# Antibody replacements against a carboxypeptidase-like regulatory domain

A tryptophan on a β-strand, flanked by glutamine and serine, is the most distinctive residue of this site on a carboxypeptidase-like regulatory domain-containing protein from Nocardiopsaceae. All structures and binding outcomes described here were computed, not measured.

Target: MTAITGTVYDSSGQPVEGVNIQWSSNEDPPVSSHERGSRTIDDGSYRLVLHRGSWDVHGTKDGTGTEVETVVLGADDAVVDLHFP

Starting antibody Fv: VH: QVQLVQSGSELKKPGASVKVSCKASGYTFTSYGINWVRQAPGQGLEWMGWINTYTGTPTYAQGFTGRFVFSLDTSVSTAYLQISSLKAEDTAVYYCARDFVASLGDGPSLHGMDVWGQGTTVTVSS VL: DIQMTQSPSTLSASVGDRVTITCRASQSIYKYLAWYQQKPGKAPKLLIYKASNLLSGVPSRFSGSGSGTEFTLTISSLQPDDFATYYCQQLFTWSTTFGQGTKLEIK

The two are predicted to dock like this:
């Protein structure tokens, strides 16, 4: 299990609280995850723990979403920042 | 065999309440979120919301935050939709549907819904 | 909310025809789109997830393509079992939404 951490920013570059983090396995069929949910806190940061492999990650709030970032999780934790367009 | 079986059709008067059940079998109920979808006669599909079957925490679509309540009884692998103060416009088929991927974040899966209940027709007439 | 518009609303076709149904999103949903088939009196059936991935057991004559805002469902050679209503669904945001549907009728 490896962590993804990062910060979600709005179009002005400001951190955004309360963003729901979503993730999707790049396998076909998609691999299930054990993660129970992740949401940005008051400094805009989040943490997500997943199995090693390839994942797409994005954030959603108020009916909008950030750009999608692809991350390949290995043995080391990853930093993935997300941006609303 | 993975399946969702819903309770039978209901005929109700305006102002009454209804509770639709959705019983899961053949899989670990608390590992997959449950969606509720409405289809009015001759109309398309309308997503009503989703419930986290591990925590019991519901998420409602806009327009379904009032008279609609999602709940669970995990001891019998069953999700419920309760509609209070029924109106004629609530006449529809109501479906429960399971997330395709076992992922219990705070919202529905990104992959759609692979197992659906057979639907429950609720008819509201004066 | 992200709005999903399907075209055409109704399509008449014959067995053996190649059929294409289009779904357009009001903003980019990347590849987070599902296609469903629904026959009268039955629950919808998931055909395709993430725009192009065919669910196990779905006939290979079905295919999906697209990303961003424009998506297509194609049936390469229409069979009698394929006359149904087809829906797309965006799953990029929690306020997931369906298209209005495309009814595929026998000519």
């Amino acid at each position: 299990m490896t962590a993804i951490t990062g910060t979600v920013y709005d179009s002005s570059g400001q951190p955004v609280e309360g963003v729901n983090i979503q993730w999707s396995s790049n396998e076909d069929p998609p691999v299930s995850s054990h993660e129970r949910g992740s949401r940005t806190i008051d400094d805009g940061s989040y943490r997500l723990v997943l199995h090693r492999g390839s994942w797409d990650v994005h954030g959603t709030k108020d009916g909008t979403g950030t750009e999608v970032e692809t991350v390949v999780l290995g043995a080391d934790d990853a930093v993935v920042d997300l941006h609303f367009p | 065999q993975v399946q969702l079986v819903q309770s039978g059709s209901e005929l109700k008067k305006p102002g009454a309440s209804v509770k639709v059940s959705c019983k899961a079998s053949g899989y670990t109920f608390t590992s997959y979120g449950i969606n509720w979808v409405r289809q009015a006669p001759g109309q398309g599909l309308e997503w009503m919301g989703w419930i986290n079957t591990y925590t019991g925490t519901p998420t409602y679509a806009q327009g379904f935050t009032g008279r609609f309540v999602f709940s669970l009884d995990t001891s019998v692998s069953t999700a419920y939709l309760q509609i209070s103060s029924l109106k004629a416009e609530d006449t529809a088929v109501y479906y429960c549907a399971r997330d395709f991927v076992a992922s219990l974040g705070d919202g529905p899966s990104l992959h759609g819904m692979d197992v659906w209940g057979q639907g429950t027709t609720v008819t509201v007439s004066s | 909310d992200i709005q999903m518009t399907q075209s055409p609303s109704t399509l008449s076709a014959s067995v053996g025809d190649r059929v294409t149904i289009t779904c357009r999103a009001s903003q980019s949903i990347y590849k987070y789109l599902a296609w469903y088939q629904q026959k009268p009196g039955k629950a919808p059936k998931l055909l395709i997830y993430k725009a192009s991935n065919l669910l196990s057991g779905v006939p290979s004559r079905f295919s999906g393509s697209g990303s961003g805002t424009e998506f297509t469902l194609t049936i390469s050679s229409l069979q009698p079992d394929d006359f149904a209503t087809y829906y797309c669904q965006q799953l990029f945001t929690w306020s997931t939404t369906f298209g209005q549907g495309t009814k595929l009728e026998i000519k």

Numbering is sequential along each chain. Initially, heavy-chain CDR-H3 lay against target W23, S24 and the P30–S33 loop, while light-chain contacts included target D56, H58 and V68. Each candidate was built on, and compared with, the best design so far, called the incumbent.

## CDR-H3 and the light-chain rim

Heavy-chain G105V + light-chain T93S gave a large predicted loss. The glycine had grazed target W23 and E35–G37, and the threonine had rested on target G63 and T64. The complex could not be modelled confidently, leaving the cause unresolved.

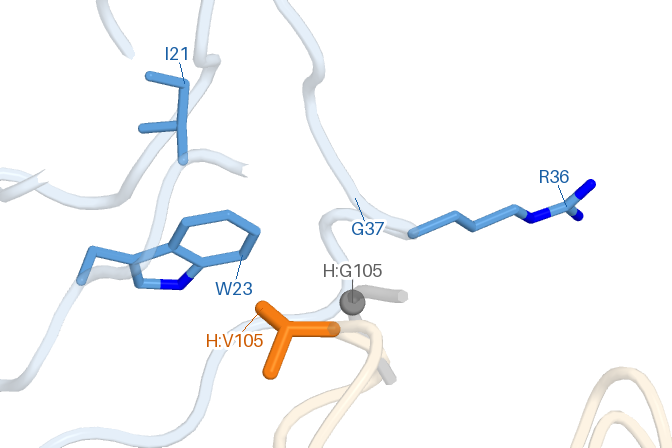
Heavy-chain G105V near target W23, R36 and G37, with the old side chain gray, the new one orange and target residues blue. Each close-up shows one of several predicted models, with close polar atoms joined by dashes; only those that persist from model to model count as bonds in the text.

Heavy-chain G105N was predicted to be neutral and was not kept. Asparagine turned a glancing approach into packing against target W23, but heavy-chain L110 lost its own contact there. Glycine therefore seemed dispensable at this position.

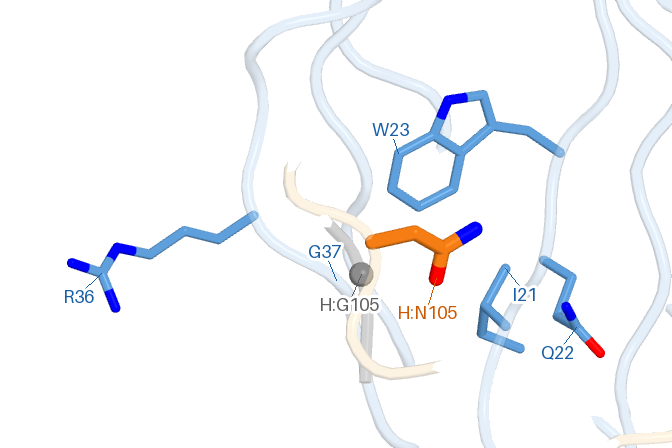
Heavy-chain G105N near target Q22, W23 and R36.

Light-chain Y30T + N53S ranked lower. Threonine still met target V68, as tyrosine had, while serine gave up a faint contact with target D28. Heavy-chain L110 again left target W23. The smaller side chains may have covered the rim less well, although their effects were not separated.

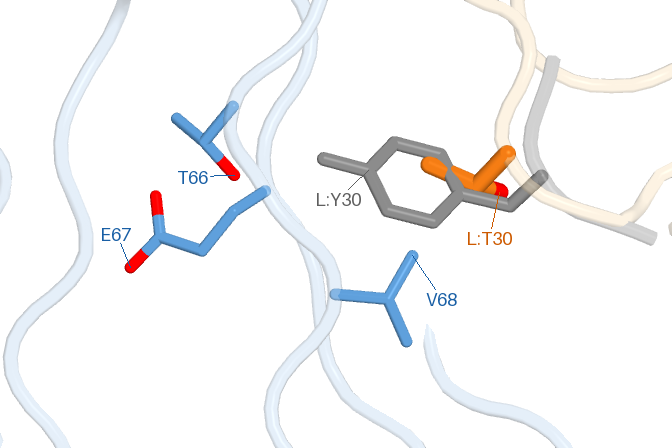
Light-chain Y30T beside target T66, E67 and V68.

Light-chain W94H ranked level with the incumbent, which stayed. Histidine preserved the packing on target N20 and Q22, suggesting that the full bulk of the indole was unnecessary.

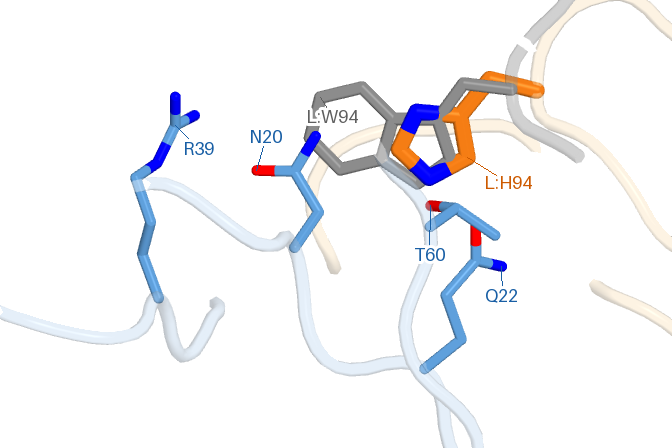
Light-chain W94H near target N20, Q22 and T60.

## The strand face around target S24

Heavy-chain L110F + light-chain K50S scored below the incumbent. Leucine had covered target Q22, W23, S24 and H58, and lysine had hydrogen-bonded to target S24 and the S25 backbone. No reliable binding geometry emerged. Crowding by the ring and loss of the lysine's reach were both plausible causes.

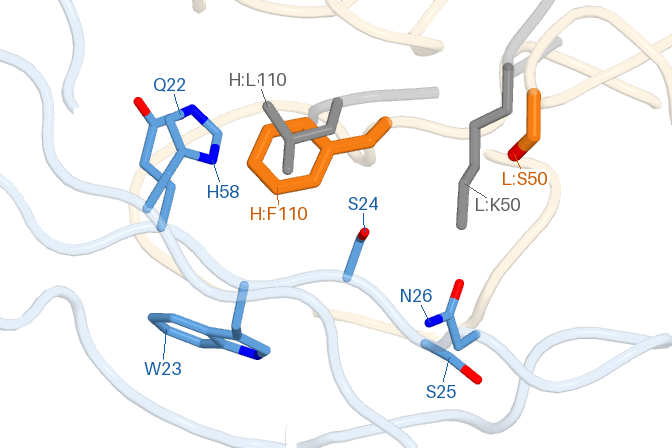
Heavy-chain L110F + light-chain K50S around target Q22–N26 and H58.

Light-chain Y32F + T93V produced a predicted gain and became the incumbent. Without the hydroxyl, the ring traded a hydrogen bond to target D56 for packing on S24, D56, H58 and V68. Valine kept the threonine's contacts with target G63 and T64. Heavy-chain S103 gained a hydrogen bond to target W23, although heavy-chain L110 lost packing. Nonpolar surfaces may have suited these patches better, but neither replacement was tested alone.

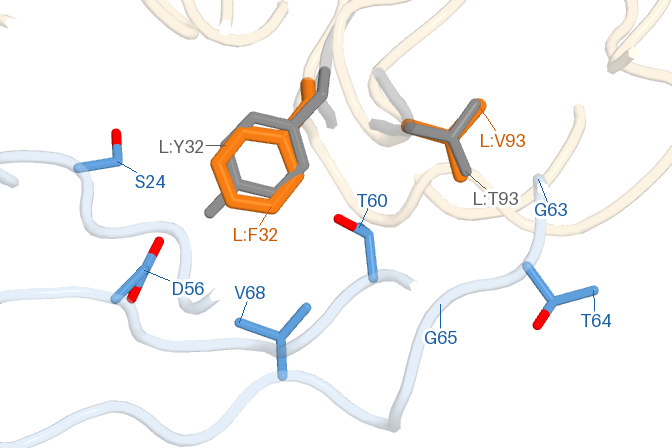
Light-chain Y32F + T93V near target S24, D56, G63, T64 and V68.

Heavy-chain L104E + light-chain F32M made no appreciable predicted difference, and neither was retained. Glutamate only brushed target Q22–S25, much as leucine had brushed E35–G37. Of the ring's contacts, methionine kept just target V68. New packing by heavy-chain V101 and L110 may have compensated.

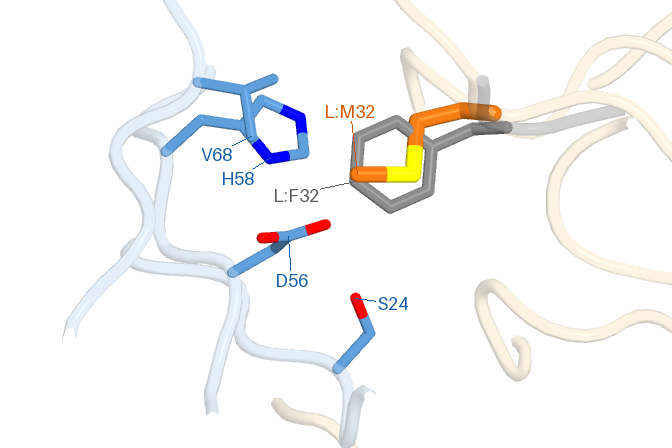
Light-chain F32M near target S24, D56, H58 and V68.

## CDR-H3 and the flanking loops

Heavy-chain D106N was predicted to be beneficial and was carried forward. Aspartate had packed on target N20 and formed a salt bridge with R39. Asparagine kept the packing and replaced the bridge with hydrogen bonds to target N20 and the S38 backbone. A neutral amide can both donate and accept hydrogen bonds and costs less to desolvate, which may have outweighed the ion pair.

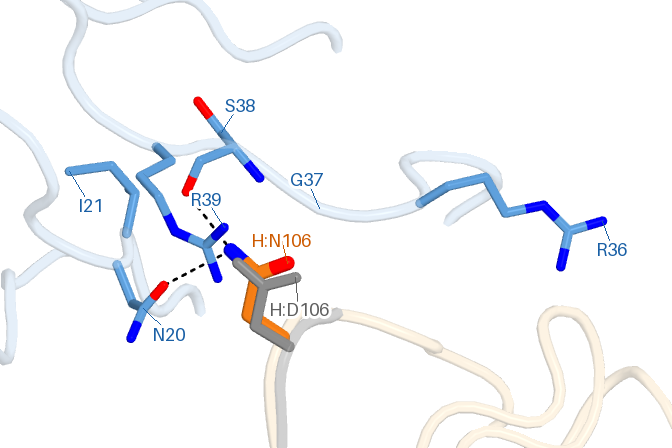
Heavy-chain D106N beside target N20, S38 and R39.

Heavy-chain S103I + L104E ranked far lower. Serine had hydrogen-bonded to target W23 and S33, whereas isoleucine scarcely reached the target, and position 104 remained marginal. Heavy-chain A102 also lost its backbone pairing with target S33. L104E had been tolerated in an earlier pair, so the isoleucine was the likelier cause, though the background differed.

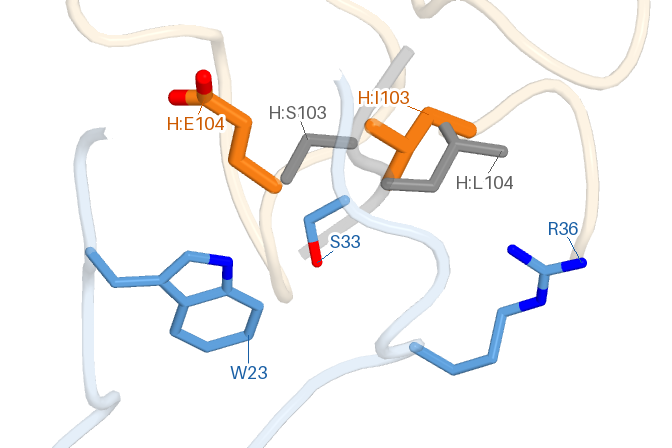
Heavy-chain S103I + L104E near target W23, S33 and R36.

Heavy-chain S109N + light-chain N53R + light-chain W94P yielded a large predicted gain, and all three entered the incumbent. Position 109 made no persistent contact before or after. Where light-chain N53 had only skimmed target D28, arginine hydrogen-bonded to the backbone of N26 and E27, a role suited to its length and donor groups. Proline packed on target Q22 and T60, while the tryptophan had by then only grazed N20. Heavy-chain L110 also regained target Q22 and W23. The individual contributions were not isolated.

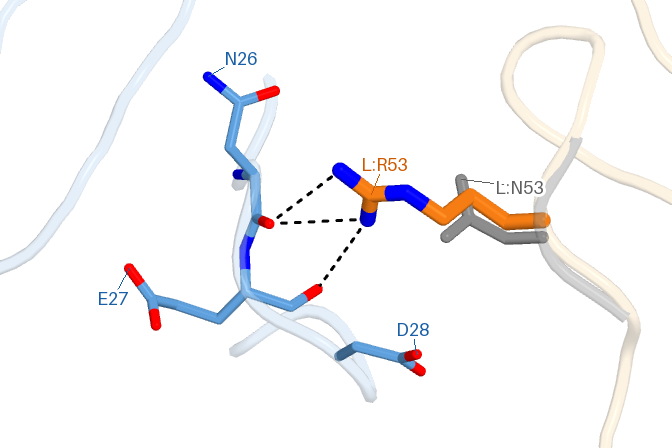
Light-chain N53R beside target N26, E27 and D28.

Heavy-chain N106G + L110T was neutral in the predictions and left the incumbent in place. Glycine gave up the contacts with target N20 and R39. Threonine narrowed the leucine's broad footprint to target S24, adding a hydrogen bond there. New contacts, including heavy-chain L104 on target H34 and heavy-chain P108 on target Q22, may have offset the losses.

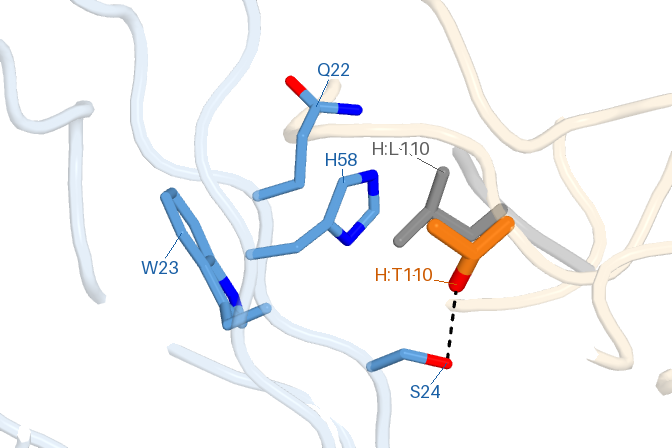
Heavy-chain L110T facing target Q22, W23, S24 and H58.

## The S33 loop and the T60 edge

Heavy-chain F100W + S103K + N106H was a poorer predicted binder. Tryptophan sat on target P30 as phenylalanine had. Lysine exchanged the serine's hydrogen bonds to target W23 and S33 for a bond to Q22 and packing on W23. Histidine packed on target N20, G37 and S38, and its hydrogen bond went to R39 instead of N20. Light-chain P94 lost target Q22. The larger residues may have disturbed the loop's fit despite their added contacts.

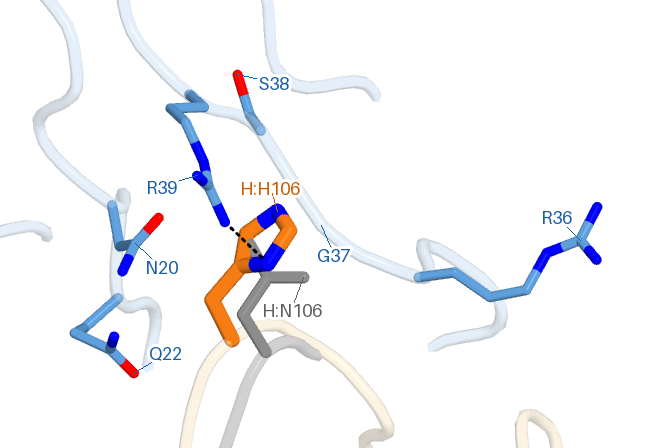
Heavy-chain N106H near target N20, G37, S38 and R39.

Heavy-chain A102P + light-chain V93I was predicted to be deleterious. Proline, which lacks a backbone NH, packed on target S32 but lost the alanine's backbone hydrogen bond to S33. Heavy-chain S103 also released target S33, and heavy-chain N106 released N20 and R39. Isoleucine added target G63 to the valine's T64 contact. Disruption of CDR-H3 seemed the likelier explanation.

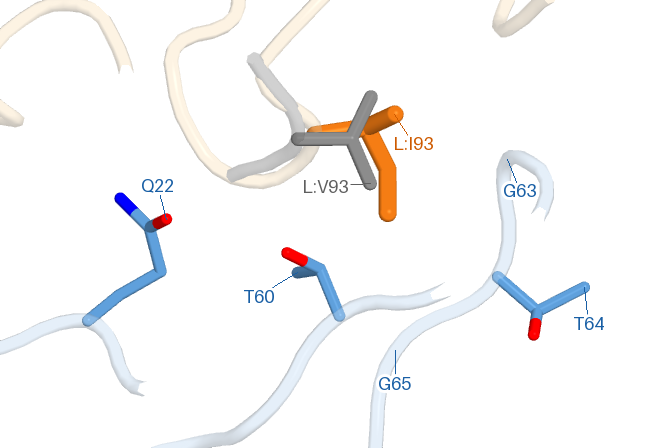
Light-chain V93I beside target G63, T64 and G65.

Light-chain P94N ranked below the incumbent. Asparagine hydrogen-bonded to target T60 but gave up the proline's packing on Q22 and T60, and heavy-chain N106 shifted away from target N20 and R39. Since tryptophan and histidine had ranked alike here, proline's advantage may have come from its compact, rigid ring.

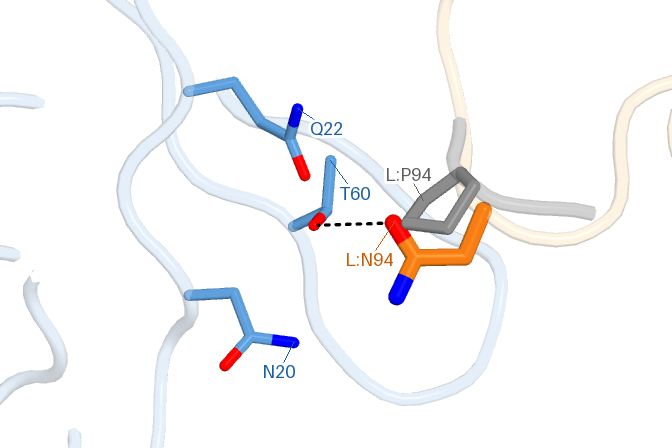
Light-chain P94N near target N20, Q22 and T60.

Heavy-chain S103D + light-chain K50I resulted in a predicted loss. Aspartate still hydrogen-bonded to target W23 and S33, but the backbone bond from heavy-chain A102 to S33 disappeared. Isoleucine only grazed target S24, forfeiting the lysine's hydrogen bonds to S24, S25 and N26 and its salt bridge with D56. Losing that network probably mattered, although K50 was never replaced alone.

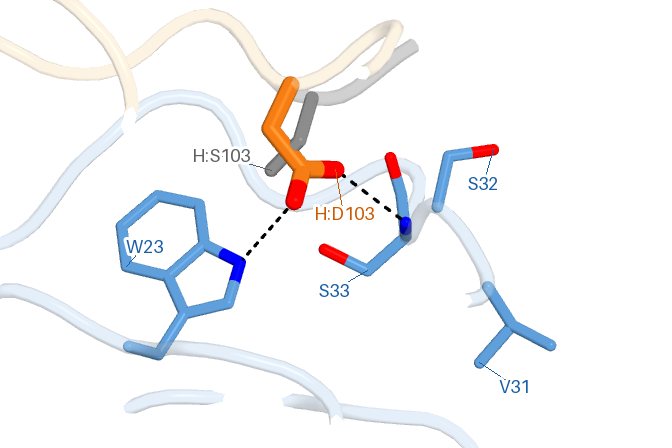
Heavy-chain S103D near target W23, S32 and S33.

## The final design and the target's preferences

The best design carried heavy-chain D106N + S109N and light-chain Y32F + N53R + T93V + W94P. It ranked far higher than the start, with a confidently predicted interface.

Final sequence: VH: QVQLVQSGSELKKPGASVKVSCKASGYTFTSYGINWVRQAPGQGLEWMGWINTYTGTPTYAQGFTGRFVFSLDTSVSTAYLQISSLKAEDTAVYYCARDFVASLGNGPNLHGMDVWGQGTTVTVSS VL: DIQMTQSPSTLSASVGDRVTITCRASQSIYKFLAWYQQKPGKAPKLLIYKASRLLSGVPSRFSGSGSGTEFTLTISSLQPDDFATYYCQQLFVPSTTFGQGTKLEIK

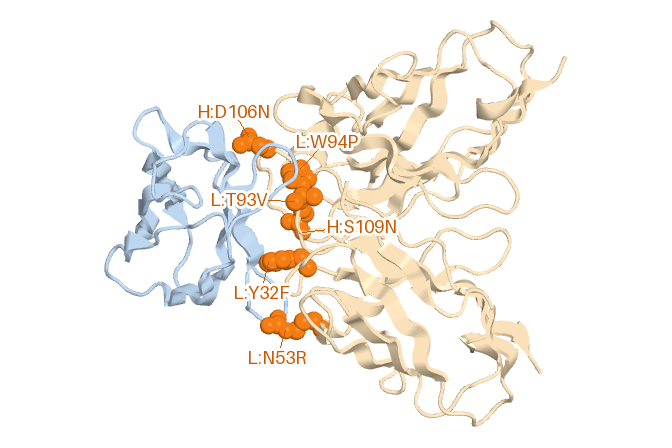
The final complex, with the target pale blue, the binder pale orange and side chains differing from the start as orange spheres.

On the target's strand face and its edge, the predictions favored nonpolar cover: light-chain F32 over S24, D56 and V68, light-chain V93 on T64, and light-chain P94 on Q22 and T60. Heavy-chain L110 spanned target Q22–S24 and H58, although methionine at light-chain 32 and threonine at heavy-chain 110 were each tolerated in a pair.

Around target S24–E27 and D56, they favored long, cationic hydrogen-bond donors at light-chain 50 and 53. In heavy-chain CDR-H3, they favored A102 pairing with the target S33 backbone, a small hydroxyl at 103 for target W23 and S33, and a neutral amide over aspartate at 106 near target N20 and R39. Heavy-chain F100 and H111 covered target P30.

The predictions argued against removing light-chain K50, enlarging heavy-chain S103 or placing proline at heavy-chain 102, though each was seen only in combination. The isolated comparisons at heavy-chain 106 and light-chain 94 suggested that a salt bridge or hydrogen bond alone was a poor guide to predicted binding.